The target is a Beijerinckiaceae protein annotated as single-strand binding protein/primosomal replication protein n: MSAVVLVSGTLFRAPERKTSKAGRSYVSTTLREREGTEARFWQVTAFSDHVIEEFLRLSEGDAIAVQGQFRAELYDSTNGPRISLSVVADHVLVLNQPKKKREPKPPDRKNSQPVRYGDPRPFDDDVSF

The starting binder is a nanobody (VHH): QVQLAESGGGLVQPGGSLRLSCSASGGLFRNLEFGWYRQAPGKQRELVASIPPLTDDLTNYADSVKGRFTISRDNVEKRVYLEMNNLKPEDTAVYYCNAEFDDVDYWGQGTQVTVSS

The predicted pose of the binder on its target:
Amino acid sequence: MSAVVLVSGTLFRAPERKTSKAGRSYVSTTLREREGTEARFWQVTAFSDHVIEEFLRLSEGDAIAVQGQFRAELYDSTNGPRISLSVVADHVLVLNQPKKKREPKPPDRKNSQPVRYGDPRPFDDDVSF
Amino acid sequence: QVQLAESGGGLVQPGGSLRLSCSASGGLFRNLEFGWYRQAPGKQRELVASIPPLTDDLTNYADSVKGRFTISRDNVEKRVYLEMNNLKPEDTAVYYCNAEFDDVDYWGQGTQVTVSS
């Protein structure tokens, strides 16, 4: 049994889908945890399909909490030994996000580019909280 | 930057066992994806076993070795192992340790495994 951690912060980059040597999908991202004047960076990986799908809906800057198995590694850096922090996430929780501003519906023809006839994709206005 | 070195190859009779070891230095060991590949004379190199980053239990194996070979890693000693049991003549090959990070592959020099009566 390994240590379990819950860490909250903001995504330092958009989650990225990766493919293992065996063809397994997983997701990789970096979570910035800020405490006072300091920031710590966590490498976050997820292998279960449900968690992967949750991560792939997120963007840089989104506030989240991740729960999963804690990993740490001591390594030598040019400024002395440092610790790499990682989580293999089993759960992700999206924290309070500002509701995205709704963009005005673009005019179909003013963009110099014909929209696909009969199928403009409107901005979806999901249930906000 | 990542350097890999294999050991543990040798000559063994059919039905025997060997354990290959791969030491890794440089980079962040836990964040590497590891694989064992093998190449027999006149054949293309093939993936034998792999283990994704940060996990110890999402291992994968080629069908030809499933149930006989086990990949594992020791995160403290920064070594990757391939335990090979019930060896067969068709397992004769040079075995290579591979590590991958961010689409860059690193390779060891290989270790010979020969299964012969």

The site is a stretch of target strands and adjoining loops. It offers positive charges (K18, K21, R24, R71), the acidic E73, aromatic rings (Y26, F47, Y75) and small polar residues (T45, S84, S86). Both chains are numbered sequentially, without an antibody numbering scheme.

All mutations are in the binder, and each mutant is built from and compared with the template, the best design so far. The structures and binding effects, however plausible, are computed predictions and not measurements.

## Mutant 1: F29->K, G35->K, L58->P

In the starting binder, F29 makes a backbone hydrogen bond to target E73, G35 grazes target K21, and L58 rests against target R24 and F47. Replacing all three is predicted to diminish binding sharply. The mutant cannot be placed reliably, so its contacts are unknown. Lysine in place of a small glycine, or proline in CDR2, may disturb the nanobody's own structure. The template stays.

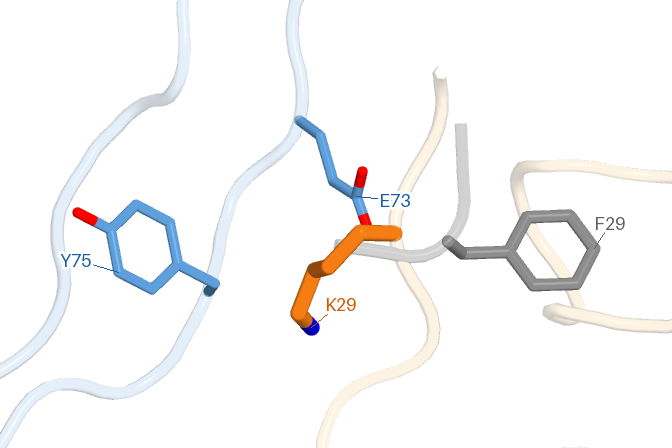
F29->K beside target E73 and Y75, with the mutant overlaid on the earlier pose, the old side chain gray, the new one orange and target residues blue. In every panel, a dashed line is a polar contact in that particular model; the text goes by what most predictions agree on, which may be fewer bonds.

## Mutant 2: F34->Y, L54->Y, F101->L

L54 in CDR2 lies against target T45, R71 and S86, while F34 only brushes target K21 and F101 has no lasting contact. Predicted binding is improved, and this mutant becomes the template. Y54 stays on target T45 and S86 and keeps a backbone hydrogen bond to R71, and binder E100 gains a salt bridge to target K21. Tyrosine may suit this polar patch, but the credit cannot be divided among the three mutations.

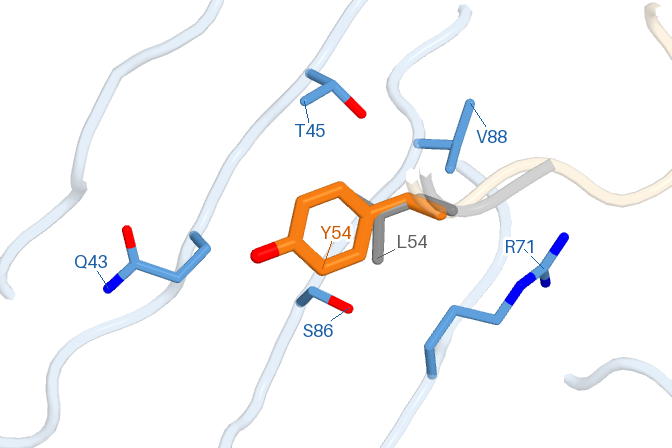
L54->Y among target Q43, T45, R71, S86 and V88.

## Mutant 3: L28->S, Y54->S, N98->L

L28 in CDR1 sits against target E73, Y75 and S84, Y54 covers target T45 and S86, and N98 in CDR3 hydrogen-bonds to target K21. The mutant is expected to be a much weaker binder and is dropped. It adopts a different pose, with S28 hydrogen-bonding to target R71, S54 hardly engaged, and L98 touching target K21 without the hydrogen bond. Shrinking two side chains and removing a polar partner probably undermines the original fit.

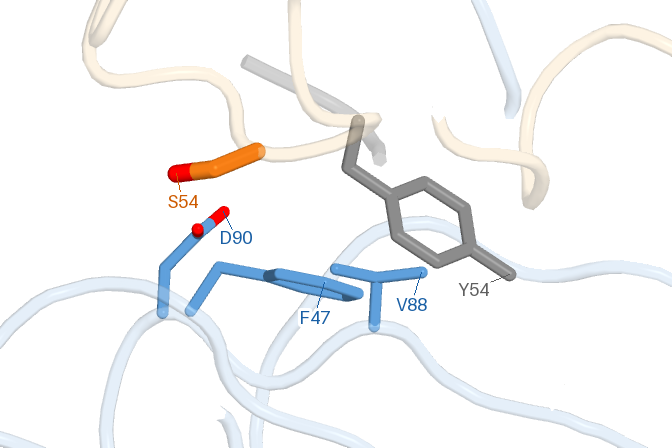
Y54->S near target F47, V88 and D90, with the old binder overlaid on the new pose.

## Mutant 4: L58->Y

L58 in CDR2 contacts target R24 and F47. Tyrosine here is predicted to be harmless but no better, so the template keeps leucine. Y58 meets the same two residues, and binder T55 picks up target V88. The position seems to have room for a ring without rewarding it.

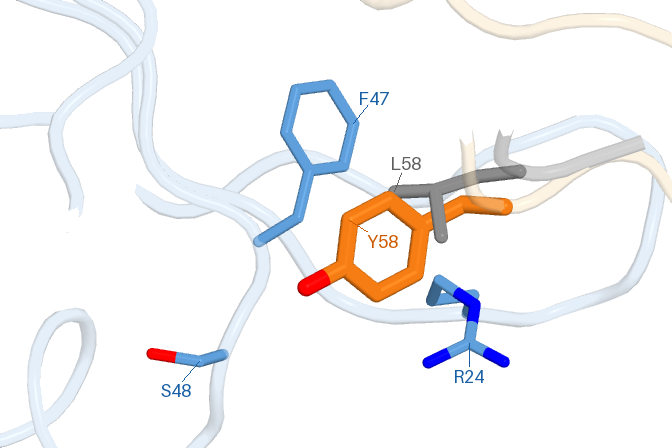
L58->Y beside target R24, F47 and S48.

## Mutant 5: L28->F

L28 nestles against target E73, Y75 and S84. This single mutation is expected to hurt badly and is not kept. F28 retains target S84 but trades E73 and Y75 for F129, and binder Y54 loses its backbone hydrogen bond to target R71. The rigid ring apparently fits poorly where leucine sits, with effects reaching CDR2.

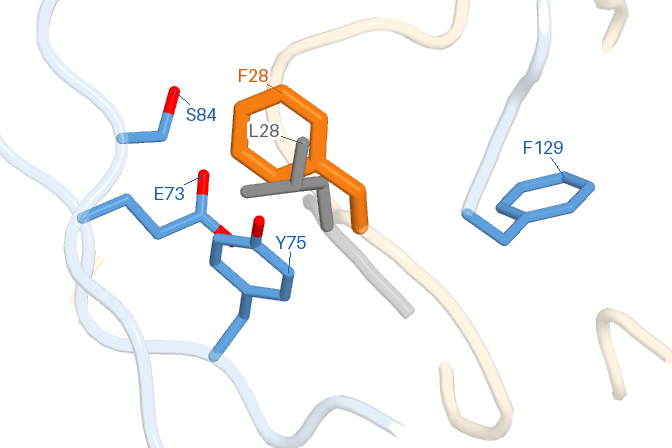
L28->F with target E73, Y75, S84 and F129.

## Mutant 6: D103->G

D103 lies in CDR3 and makes no consistent contact with the target. Glycine is predicted to boost binding and joins the template. G103 has no regular partner either, and binder E100 loses its salt bridge to target K21, so the contacts do not explain the gain. Glycine may let the loop take a more comfortable shape.

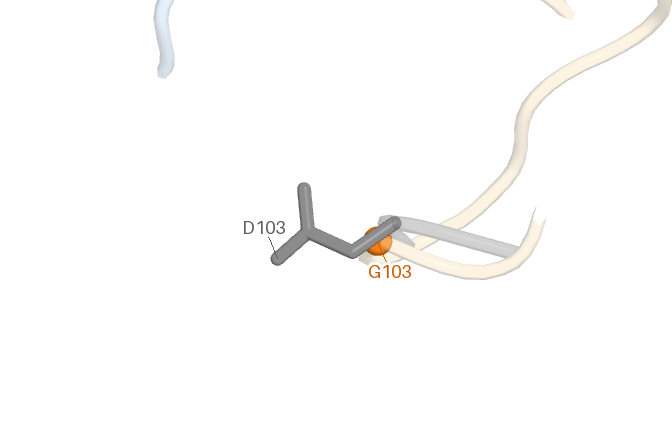
D103->G, with no target residue near enough to draw.

## Mutant 7: R30->K, D56->N, E100->D

R30 in CDR1 leans on target E73 and the like-charged R71. D56 forms a salt bridge with that same arginine, and E100 now only skims target K21. Predicted binding is greatly reduced, and the template stands. K30 hydrogen-bonds to target S84 and S86, and D100 pairs with target K21, but neutral N56 scarcely reaches target R71. The lost salt bridge may outweigh the new bonds, though its effect is not isolated.

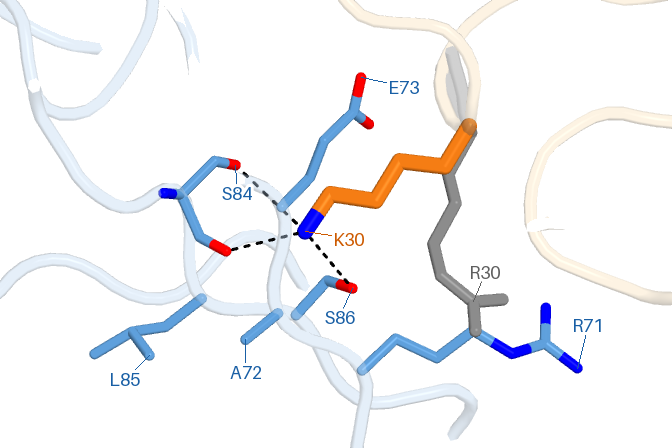
R30->K near target R71, E73, S84 and S86, with the old binder overlaid on the new pose.

## Mutant 8: L28->I, Y54->F, D102->E

L28 touches target E73, Y75 and S84, Y54 lies over target T45 and S86, and D102 in CDR3 forms a salt bridge with target K18. The combination is predicted to be harmful and is set aside. Binder I28 and R30 both stop resting against target E73, F54 adds target Q43, and E102 only grazes target K18. The longer acid may be poorly placed for the salt bridge, although the missing tyrosine hydroxyl could also matter.

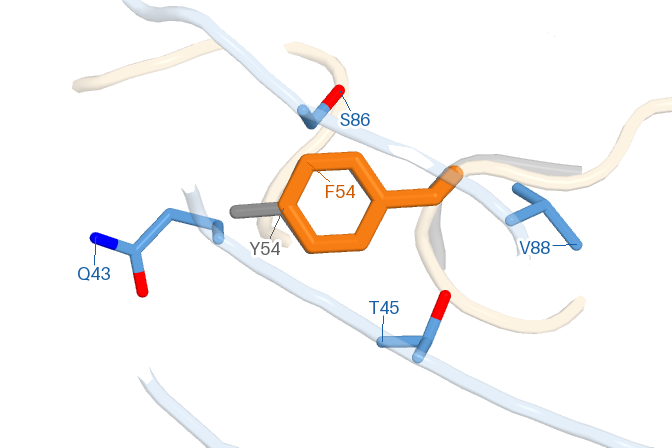
Y54->F among target Q43, T45, S86 and V88.

## Mutant 9: E33->D, Y54->V, L58->Y

E33 in CDR1 lies along target S20 and K21 and hydrogen-bonds to the lysine's backbone. Y54 covers target T45 and S86, and L58 meets target R24 and F47. A far weaker binder is expected, so none of the mutations is kept. D33 and Y58 preserve their contacts, whereas V54 shifts to target R71 and V88 and loses the backbone hydrogen bond to R71. Since L58->Y alone is neutral in mutant 4, the short valine is the likeliest cause, with D33 not ruled out.

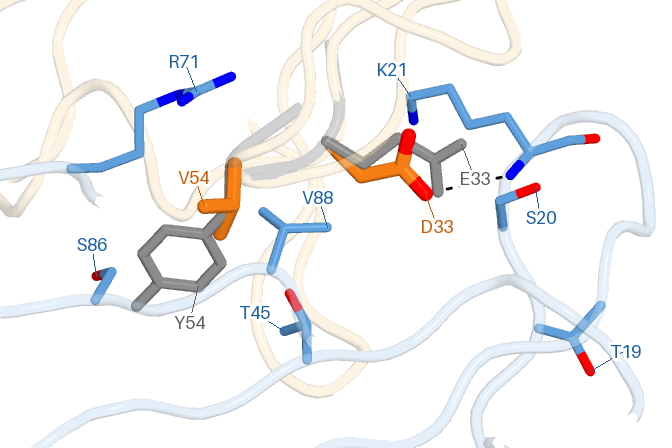
Y54->V and E33->D with target S20, K21, T45, R71, S86 and V88.

## Mutant 10: D102->L

D102 pairs its negative charge with target K18. Leucine is predicted to diminish binding greatly, and aspartate stays. L102 hardly touches the lysine, and a new contact between binder Y54 and target Q43 does not compensate. This single mutation suggests that the salt bridge matters, consistent with mutant 8.

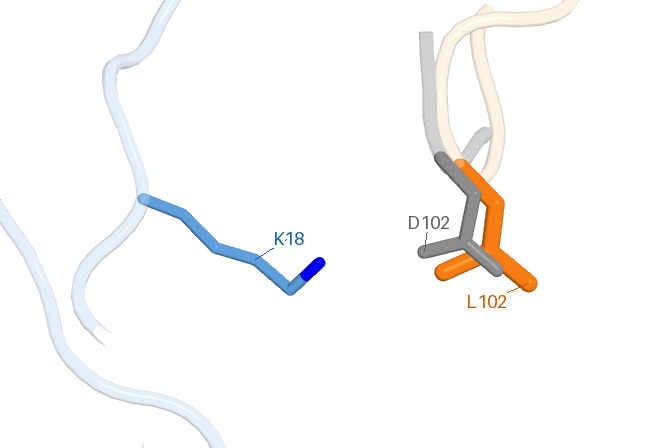
D102->L beside target K18.

## Mutant 11: D57->T

D57 sits in CDR2 without a regular partner on the target. Predicted binding is essentially unchanged, as is the template. T57 also stays out of the interface, which probably explains why losing the charge matters so little.

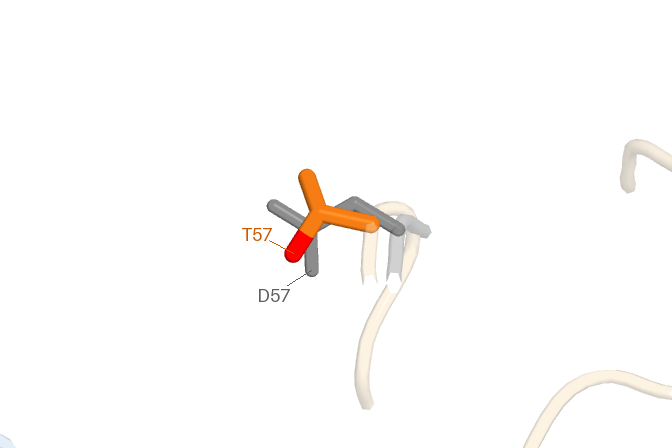
D57->T, with no target residue close enough to show.

## Mutant 12: L28->I, R30->L, D57->T

L28 contacts target E73, Y75 and S84, R30 holds its positive charge close to target R71, and D57 has no steady partner. Together the mutations are expected to help, and all three enter the template. I28 keeps target Y75 and S84, while L30 rests on target R71 and E73 and preserves the backbone hydrogen bond to E73. T57 remains unengaged. Relief of charge repulsion at position 30 is the likeliest reason, but R30->L is not tested alone.

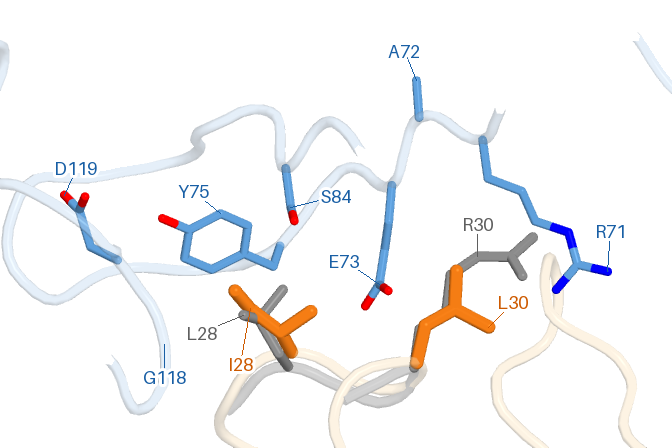
L28->I and R30->L with target R71, A72, E73, Y75 and S84.

## Mutant 13: N98->R, L101->V, D105->G

In CDR3, N98 hydrogen-bonds to target K21, D105 forms a salt bridge with it, and L101 brushes target K18. The set is predicted to be very harmful and is discarded. Both bonds disappear, R98 lies against target K21, and neither V101 nor G105 holds a contact. Binder E33 also lets go of that lysine. Removing an acid and adding a positive charge probably makes these surroundings inhospitable to it.

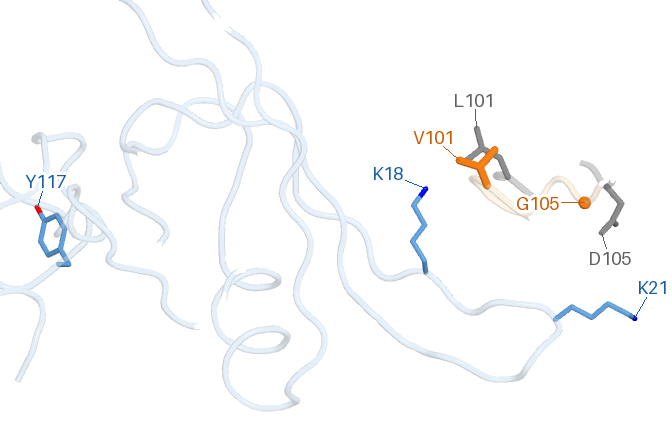
L101->V and D105->G with target K18, K21 and Y117.

## Mutant 14: G27->W, E33->Q, D56->W

G27 lightly touches target E73 and Y75, E33 holds target S20 and K21, and D56 pairs with target R71. Predicted binding is severely reduced, leaving the template in place. No reliable pose emerges, so contacts cannot explain the result. Adding two bulky rings while removing two acids near positive target residues is a plausible cause.

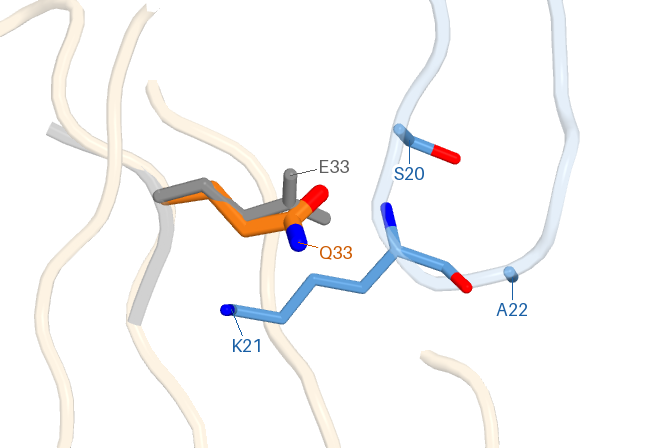
E33->Q near target S20, K21 and A22, with the mutant overlaid on the earlier pose.

## Mutant 15: D102->L

In the current template, D102 still forms its salt bridge with target K18 but also sits near the like-charged target E16. Leucine is again expected to hurt, though less than in mutant 10, and is rejected. L102 makes only glancing contact with target K18. The attraction to the lysine seems worth more than any relief from the nearby acid.

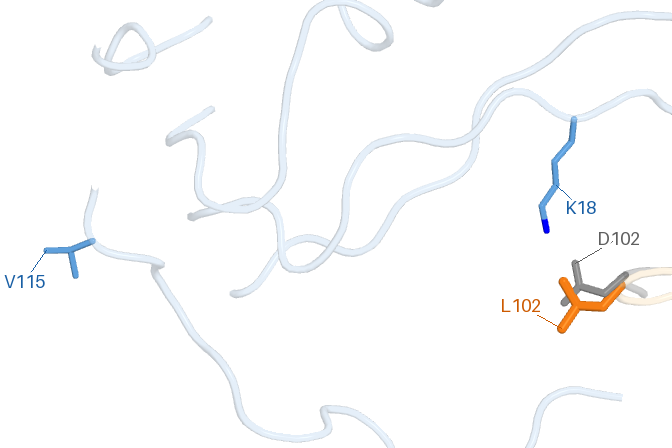
D102->L with target K18 and V115.

## Mutant 16: G26->W, I28->Y, L58->Q

G26 has no persistent contact, I28 rests on target Y75 and S84, and L58 lies against target R24 and F47. This mutant is expected to be a much weaker binder and is not adopted. W26 finds no partner, Y28 adds target F129, and Q58 hydrogen-bonds to target R24 while staying on F47. In the binder's framework, Y37 loses a hydrogen bond to target K21, and K78 stops leaning on target E73. The ring at position 28 is a likely contributor, echoing mutant 5, though the other mutations may share the cost.

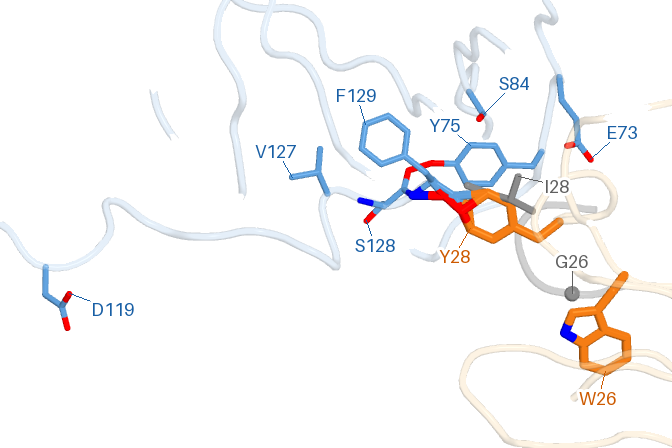
I28->Y and G26->W with target E73, Y75, S84 and F129.

## The resulting design

The best design overall is mutant 12: QVQLAESGGGLVQPGGSLRLSCSASGGIFLNLEYGWYRQAPGKQRELVASIPPYTDTLTNYADSVKGRFTISRDNVEKRVYLEMNNLKPEDTAVYYCNAELDGVDYWGQGTQVTVSS

It carries F34->Y, L54->Y and F101->L from mutant 2, D103->G from mutant 6, and its own L28->I, R30->L and D57->T. It is expected to be a much stronger binder than the starting nanobody.

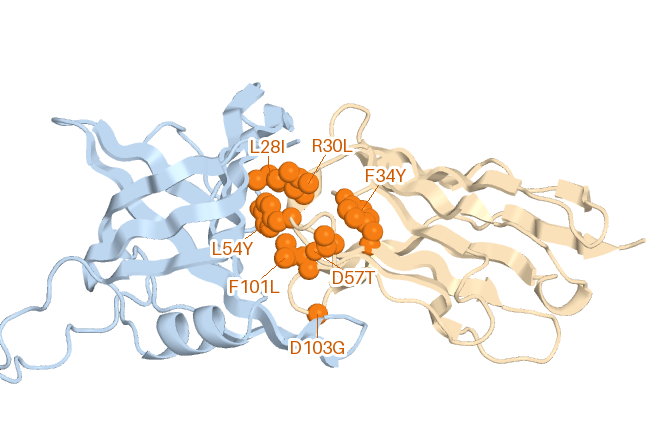
The whole final complex, with the target pale blue, the binder pale orange and side chains that differ from the start as orange spheres.

## What this target wants

The predictions favor acidic and polar partners for the target's positive residues. Binder E33, Y37, N98 and D105 surround target K21, binder D56 pairs with target R71, and binder D102 pairs with target K18. The case for aspartate at 102 is the clearest, because leucine alone reduces predicted binding in two templates, and even glutamate fails to keep the salt bridge. Support for the others comes from modelled contacts and combined mutations.

Along target R71 to Y75, the favored CDR1 makes backbone hydrogen bonds from positions 29 and 30, with leucine or isoleucine at 28 and probably an uncharged side chain such as leucine at 30. In CDR2, the best designs place tyrosine at 54 over target T45 and S86, and either leucine or tyrosine serves at 58 against target R24 and F47. Away from direct contact, binder position 57 accepts aspartate or threonine, and glycine is preferred to aspartate at 103.

The predictions argue against aromatic rings at binder position 28 and against losing the aspartate at 102. Less certainly, they also disfavor small side chains at 54, removal of the acids at 33, 56 and 105, and positive charges placed beside target K21 or R71.